# Mutating a minibinder against a DUF7716 domain-containing protein

The target is a DUF7716 domain-containing protein from Gammaproteobacteria.

Target sequence: MVQKNLREVLRDAGNIDWRLALYLPKDVSSWGLDSLVMIEDPDDVDSDDPDEDPDVVKDAGYRYVMGIQSIQGIVNNENLQKNNVSDEDLFKAFIYYFENDAFIKL

Starting binder sequence: RNRKRFLDLIKNEKNQLRARVDDLDGVDTPEFQAEIESKAERLASASDRTEEEVVEAFAEAVEELIEERRRQ

Co-folded model of the target and the binder:
Amino acid sequence: MVQKNLREVLRDAGNIDWRLALYLPKDVSSWGLDSLVMIEDPDDVDSDDPDEDPDVVKDAGYRYVMGIQSIQGIVNNENLQKNNVSDEDLFKAFIYYFENDAFIKL
Amino acid sequence: RNRKRFLDLIKNEKNQLRARVDDLDGVDTPEFQAEIESKAERLASASDRTEEEVVEAFAEAVEELIEERRRQ
Repeated sequence: MVQKNLREVLRDAGNIDWRLALYLPKDVSSWGLDSLVMIEDPDDVDSDDPDEDPDVVKDAGYRYVMGIQSIQGIVNNENLQKNNVSDEDLFKAFIYYFENDAFIKL
Repeated sequence: RNRKRFLDLIKNEKNQLRARVDDLDGVDTPEFQAEIESKAERLASASDRTEEEVVEAFAEAVEELIEERRRQ
């Protein structure tokens, strides 16, 4: 089974179901473009606890990061500001959004 | 019903509004209200929430944007 890394998701977010969410390992300092991601339905839980994550991501040691819709918004915002957006530009914008709850200004 | 996803959807819409709304008068138009209601229908379906819950969350986000503008 071929797993996606963050680089691939940032470049191809428009082809991923926007209702899904992105998950990454819990240690934020380890995140990079080559990090392997999990993409799962955050409502795929057997509990009424609105903070519960799916067992598959919990068992892998992964945490909720953001919804695919947010990633699509981040990428779109970068493309509106710059014509030749690099992988590093996208990663910087992704981290900025995660840390600041806002789009990065170039 | 995931709370993190719901808040994330609302945050994304707030951020898109922040990028395109230049003045407070733009948020009081019937056109803007219709846009909010259309988005609420889509987001309610995607988040397993009622349209009323989504509209209320949007209203709060818009008020937050207005407060940000007044402090600047």

All structures and binding outcomes here are computed predictions, not experimental measurements.

## Mutant 1

In this binder, mutating asparagine 12 to leucine and serine 47 to threonine boosts predicted binding. On binder helix 1, Asn12 rests only against target Gln69, whereas Leu12 also reaches target Ser70 and Phe103. Binder Thr47 makes no lasting contact, so leucine's added nonpolar packing is the likelier cause, although binder Glu13 loses a hydrogen bond to target Gln69. This mutant becomes the parent, the design that subsequent mutants are built on and compared with.

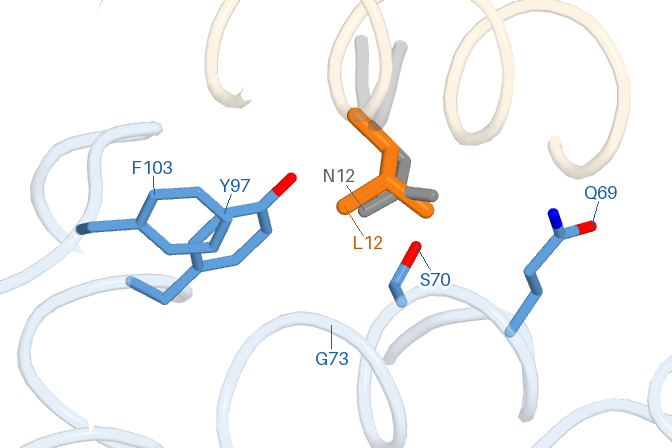
Asparagine 12 to leucine beside target Gln69, Ser70 and Phe103, with the old side chain gray, the new one orange and target residues blue. Throughout, dashed lines are the polar contacts of just the one model drawn; the discussion ignores those that don't recur across predictions.

## Mutant 2

According to the model, mutating valine 27 to phenylalanine, glutamine 33 to arginine and alanine 46 to glutamate likely enhances binding. Binder positions 27 and 33 have no stable contact with the target, and Glu46, on helix 2, leans on target Trp18 as alanine does. Binder Arg5 loses its salt bridge to target Asp43. The contacts do not explain the gain, but all three mutations pass into the new parent.

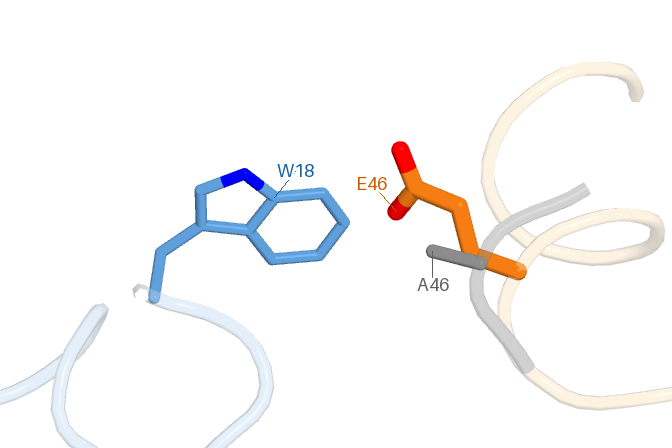
Alanine 46 to glutamate beside target Trp18.

## Mutant 3

Changing asparagine 2 to valine and leucine 12 to threonine is predicted to make the binder much looser than the parent. In the binder's opening loop, Val2 loses asparagine's hydrogen bonds to target Pro42 and Asp43, and neighboring Arg3 loses its salt bridge to target Asp51. Binder Thr12 hydrogen-bonds to target Ser70 but gives up Phe103. Either site could be responsible, and the parent stays.

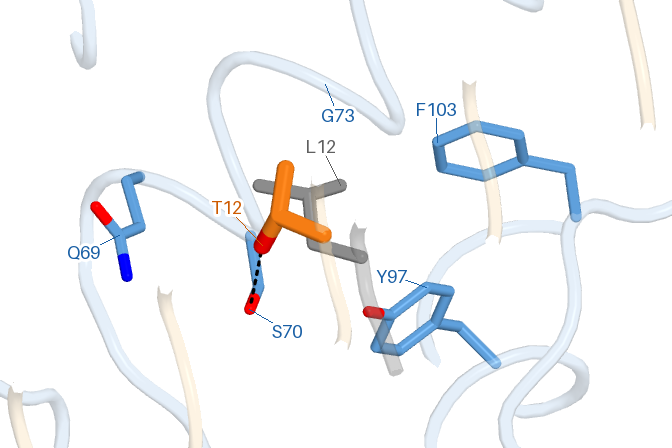
Leucine 12 to threonine near target Gln69, Ser70 and Phe103.

## Mutant 4

For arginine 3 to tryptophan, lysine 4 to serine and arginine 5 to glutamine, the computed change in binding is a large decrease. The start of binder helix 1 sheds three positive charges, along with its salt bridges to target Asp51 and Asp53. A neutral segment probably complements this acidic target loop less well. The mutations are dropped.

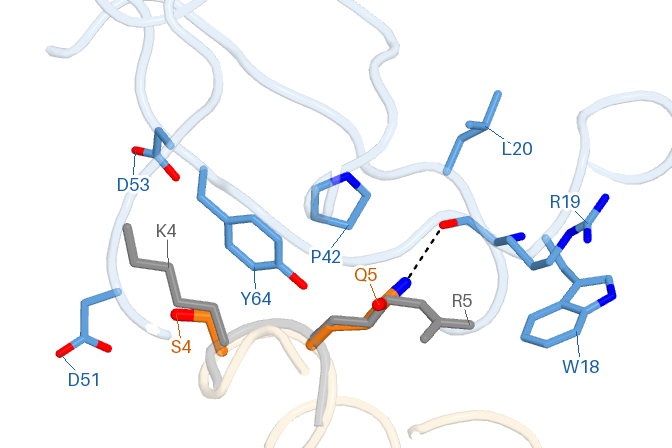
Arginine 5 to glutamine and lysine 4 to serine near target Arg19, Asp51, Asp53 and Tyr64.

## Mutant 5

The mutant with leucine 12 to glycine and glutamate 46 to tyrosine receives a computed verdict of strongly detrimental. Binder Tyr46 gains packing and a hydrogen bond with target Arg19, but binder Gly12 has no side chain to cover target Gln69, Ser70 and Phe103. That gap, perhaps with glycine's tendency to loosen helices, seems to outweigh the new contacts. The parent is kept.

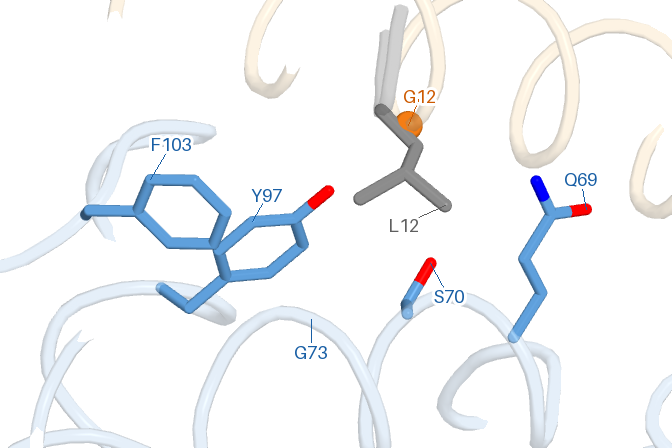
Leucine 12 to glycine near target Gln69, Ser70, Tyr97 and Phe103.

## Mutant 6

Mutating arginine 1 to glutamate, arginine 3 to glycine and leucine 9 to valine is worth a look, because it impairs predicted binding. Binder Gly3 loses the salt bridge to target Asp51 and most contact with Pro50, while the binder's shorter Val9 only grazes target Gln69. Binder Glu1 also brings negative charge near target Asp43, which may add repulsion. None is carried forward.

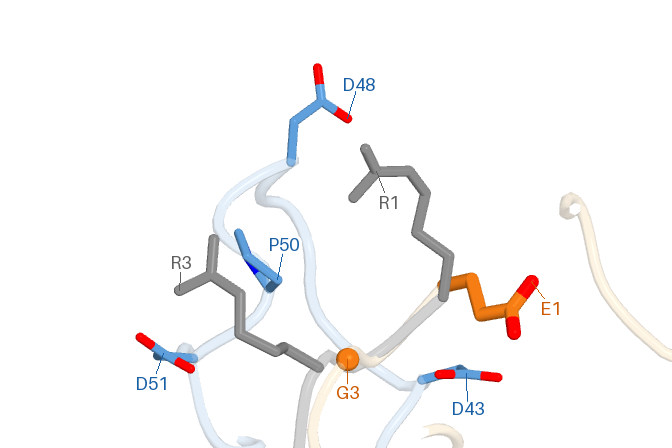
Arginine 3 to glycine and arginine 1 to glutamate near target Asp43, Pro50 and Asp51.

## Mutant 7

In this binder, changing aspartate 8 to histidine and asparagine 15 to valine sharply reduces predicted binding. Binder His8 keeps a hydrogen bond to target Tyr64 but loses the one to the Gly67 backbone. Binder Val15 nestles against the target, yet cannot reproduce asparagine's hydrogen bonds to target Tyr97 and the Asp101 backbone. Binder Asn2 loses its contacts too. Packing appears a poor substitute for these polar links, and the parent stands.

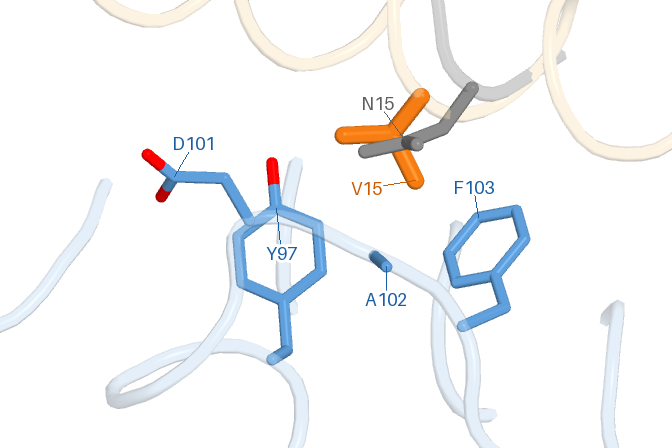
Asparagine 15 to valine beside target Tyr97, Asp101, Ala102 and Phe103.

## Mutant 8

From what the model says, mutating arginine 1 to methionine, lysine 4 to arginine and asparagine 15 to alanine likely diminishes binding. Binder Arg4 preserves lysine's contacts, and position 1 remains marginal. Binder Ala15 retains only target Phe103, so its lost hydrogen bonds are a plausible cause, though binder Arg3 also slips off target Pro50. The mutant is set aside.

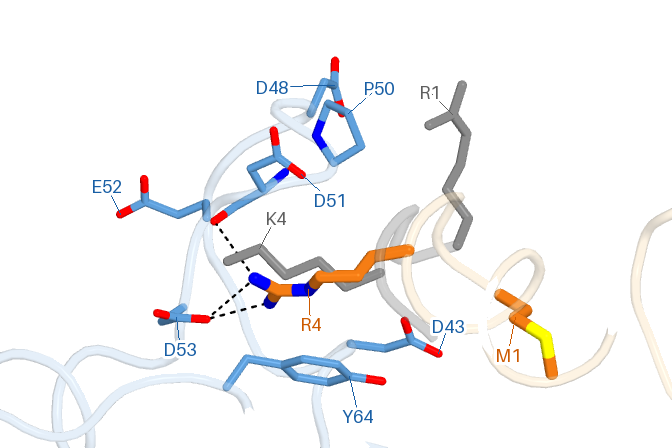
Lysine 4 to arginine and arginine 1 to methionine near target Asp43, Asp51, Asp53 and Tyr64.

## Mutant 9

Changing arginine 1 to lysine, arginine 3 to isoleucine and arginine 18 to asparagine is expected to give a looser binder than the parent. Binder Lys1 gains a salt bridge to target Asp43, while binder Ile3 holds target Pro50 but cannot pair with Asp51. Binder position 18 loses its faint contact with target Asp101 and Ala102. The new ion pair apparently fails to cover these losses, so the parent remains.

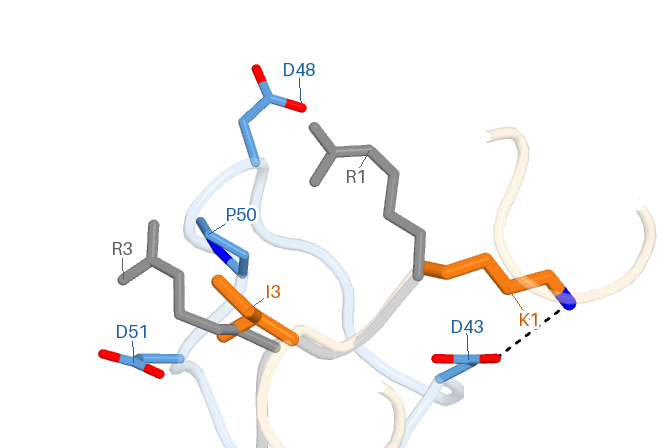
Arginine 3 to isoleucine and arginine 1 to lysine near target Asp43, Pro50 and Asp51.

## Mutant 10

For arginine 5 to phenylalanine with asparagine 15 to alanine, the predicted change in binding is a decrease. Binder Phe5 trades a hydrogen bond to the target Arg19 backbone for broader packing across target Trp18, Arg19, Pro42 and Gly67. Binder Ala15 again forfeits its hydrogen bonds, and binder Lys11 loses its salt bridge to target Asp101. These losses could mask a useful change at position 5. Neither mutation is retained here.

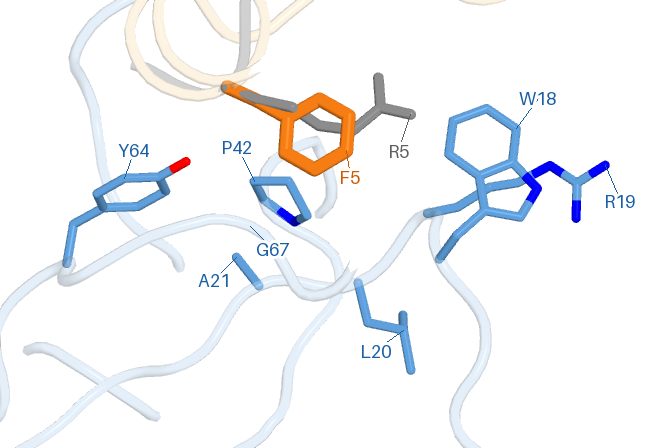
Arginine 5 to phenylalanine among target Trp18, Arg19, Pro42 and Gly67.

## Mutant 11

The computed verdict on arginine 1 to lysine with arginine 18 to methionine is strongly detrimental. Binder Lys1 brushes target Asp43 and Pro50 just as arginine does, and binder Met18 loses only glancing contact with target Asp101 and Ala102. Such small differences do not explain so large a drop. The parent is unchanged.

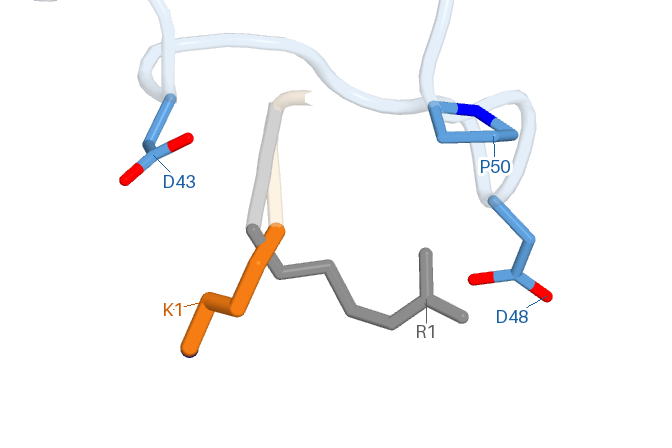
Arginine 1 to lysine near target Asp43, Asp48 and Pro50.

## Mutant 12

Pairing leucine 9 to tyrosine with asparagine 15 to leucine merits a note, because it severely impairs modelled binding. The mutant cannot be placed reliably on the target, so its contacts are unknown. Leucine lacks the amide that bonds to target Tyr97 and Asp101, and tyrosine may be too bulky beside target Gln69. Both are discarded.

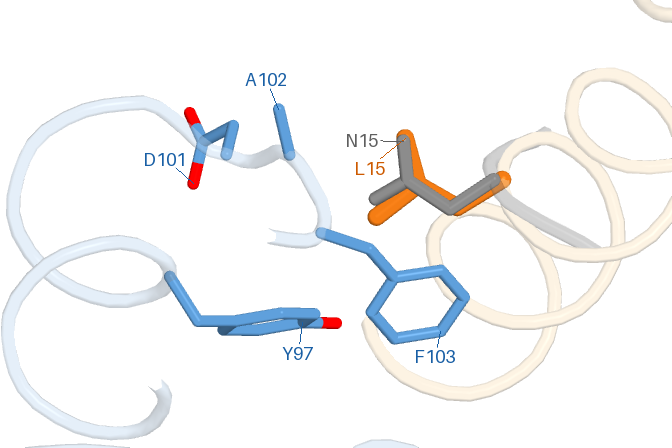
Asparagine 15 to leucine with target Tyr97, Asp101 and Phe103.

## Mutant 13

In this binder, mutating arginine 1 to methionine, aspartate 8 to serine and leucine 12 to asparagine greatly reduces predicted binding. No trustworthy bound arrangement emerges. Serine may be too short to span target Tyr64 and Gly67 as the parent's Asp8 does, and asparagine presumably gives up leucine's packing against target Phe103. The parent carries on.

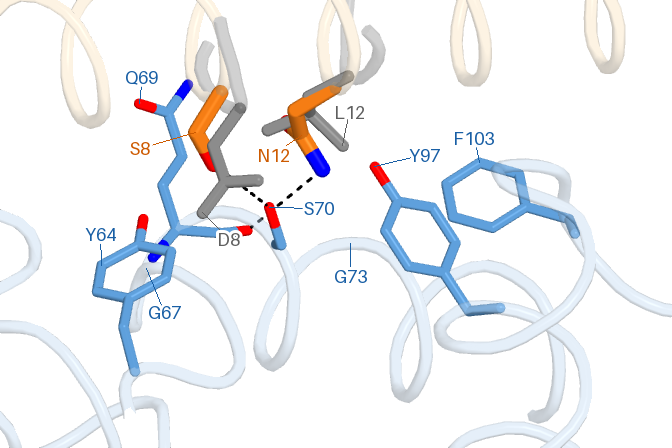
Leucine 12 to asparagine and aspartate 8 to serine with target Tyr64, Gly67, Gln69 and Phe103.

## Mutant 14

According to the model, changing arginine 5 to valine, leucine 12 to alanine and glutamate 46 to lysine likely diminishes binding by a wide margin. Where this mutant sits on the target is uncertain. In the parent, these positions meet target Pro42, Phe103 and Trp18 respectively, and shrinking two helix 1 side chains at once plausibly removes too much contact surface. All three are dropped.

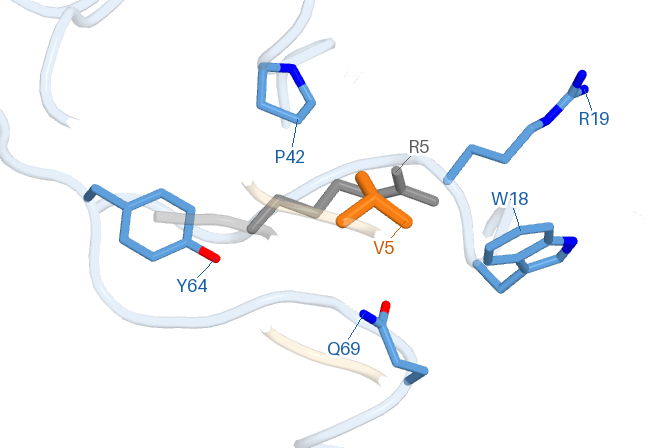
Arginine 5 to valine with target Trp18, Arg19 and Pro42.

## Mutant 15

Mutating glutamine 16 to isoleucine, arginine 33 to glutamine and lysine 39 to arginine is predicted to make the binder looser than the parent. Binder Ile16 lies against target Phe103 as glutamine does, and the two helix 2 positions form no persistent target contact before or after. The contacts offer no explanation, and the parent stays.

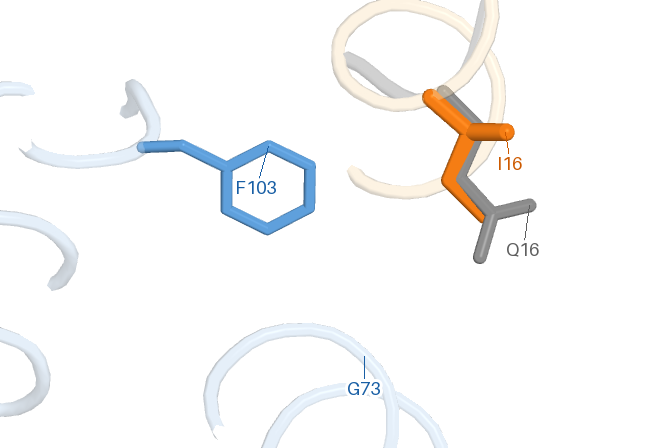
Glutamine 16 to isoleucine near target Gly73 and Phe103.

## Mutant 16

For asparagine 2 to tyrosine and lysine 4 to valine, the modelled change in binding is a large decrease. Binder Tyr2 loses its hold on target Pro42 and only skims Asp43. Binder Val4 touches target Pro50 and Tyr64 but lacks lysine's polar links to Asp51 and Asp53. Together with mutant 3, this suggests that the small, polar Asn2 helps seat the binder's opening loop. Neither mutation is kept.

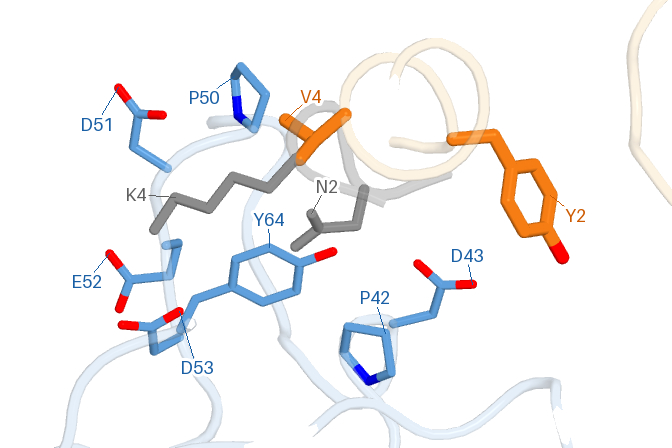
Lysine 4 to valine and asparagine 2 to tyrosine near target Pro42, Asp43, Asp53 and Tyr64.

## Mutant 17

The mutant with lysine 4 to glutamine, arginine 5 to phenylalanine and valine 55 to arginine receives a computed verdict of beneficial. Binder Phe5 spreads over target Trp18, Arg19, Pro42 and Gly67, and binder Leu9 regains contact with target Trp18. Binder Gln4 keeps target Tyr64 but loses Asp51 and Asp53, while Arg55, on binder helix 3, has no steady partner on the target.

Aromatic packing probably outweighs the lost polar links. Unlike mutant 10, this one keeps binder Asn15, which may be why the outcomes differ, though no mutant tests Phe5 alone. It becomes the parent.

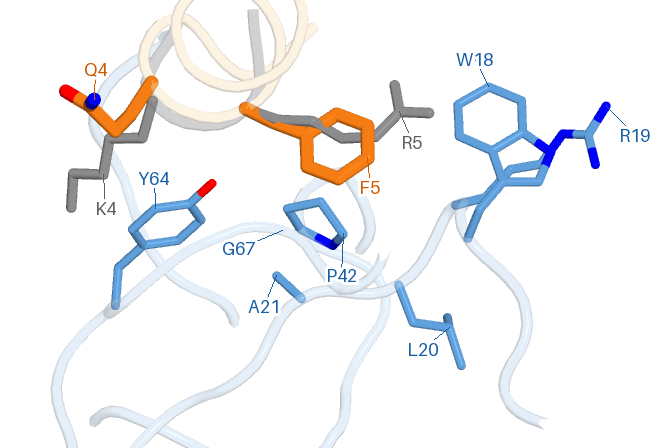
Arginine 5 to phenylalanine and lysine 4 to glutamine among target Trp18, Arg19, Pro42 and Tyr64.

## Mutant 18

Changing phenylalanine 5 to methionine, aspartate 8 to asparagine and glutamate 46 to proline deserves attention, because it badly impairs predicted binding. The model finds no dependable placement, so any explanation is tentative. Methionine removes the ring beside target Trp18, asparagine alters the hydrogen-bonding group facing target Tyr64 and Gly67, and proline may distort binder helix 2. The parent is retained.

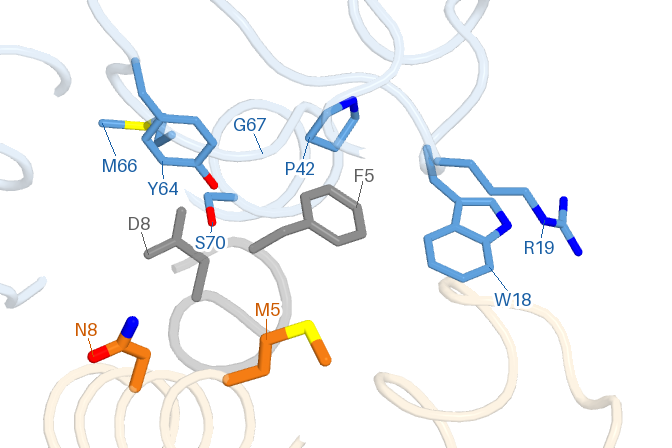
Phenylalanine 5 to methionine and aspartate 8 to asparagine, overlaid on the parent's pose, with target Trp18, Pro42, Tyr64 and Gly67.

## Mutant 19

In this binder, mutating phenylalanine 5 to arginine and leucine 12 to asparagine strongly reduces predicted binding. Both restore starting residues. Binder Arg5 recovers a hydrogen bond to the target Arg19 backbone and a salt bridge to Asp43, but no longer covers Trp18 or Gly67. Binder Asn12 makes only faint contact around target Gln69, Ser70 and Phe103. Taken as a pair, these positions appear to gain more from nonpolar packing than from polar bonds. The parent stands.

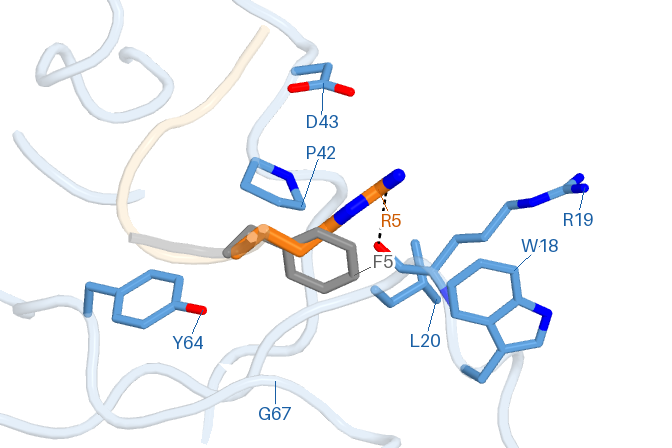
Phenylalanine 5 to arginine near target Trp18, Arg19, Pro42 and Asp43.

## The final design and what the predictions favor

The best design is mutant 17, whose predicted binding is far better than that of the start and whose interface is modelled with confidence. It carries the mutations from mutants 1, 2 and 17: Gln4, Phe5, Leu12, Phe27, Arg33, Glu46, Thr47 and Arg55.

Final binder sequence: RNRQFFLDLIKLEKNQLRARVDDLDGFDTPEFRAEIESKAERLASETDRTEEEVREAFAEAVEELIEERRRQ

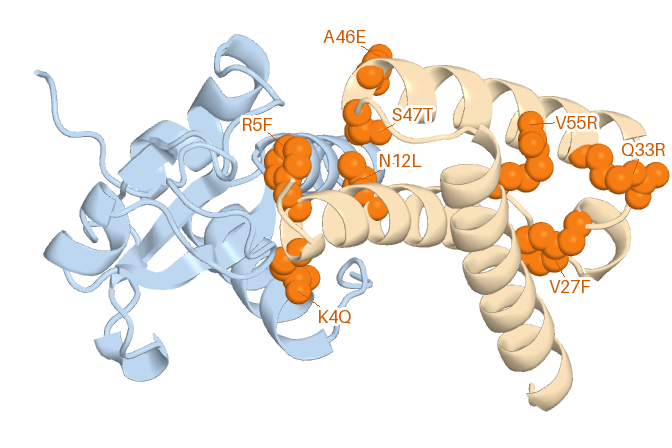
The whole final complex, with the target pale blue, the binder pale orange and side chains that differ from the start as orange spheres.

Every mutant combines mutations, so preferences at single positions are inferences. The predictions favor an interface carried by binder helix 1, with two sizable hydrophobic side chains: an aromatic ring at position 5 against target Trp18 and Pro42, and leucine at 12 against target Gln69, Ser70 and Phe103. Binder Leu9, Gln16 and Glu46 add packing around them.

The predictions also favor compact hydrogen-bonding side chains: binder Asp8 for target Tyr64 and the Gly67 backbone, and binder Asn15 for target Tyr97 and the Asp101 backbone. Binder Asn2 suits the loop at target Pro42 and Asp43. Positive charges at binder positions 3 and 11 pair with target Asp51 and Asp101, although position 11 is never varied, while position 4 can do without its charge in the final combination.

The changes to avoid, by these predictions, are small or polar residues at binder position 12, nonpolar ones at 15, replacement of Asn2 or Asp8, and loss of the charge at 3. Extra contacts elsewhere do not appear to repay the loss of these anchors.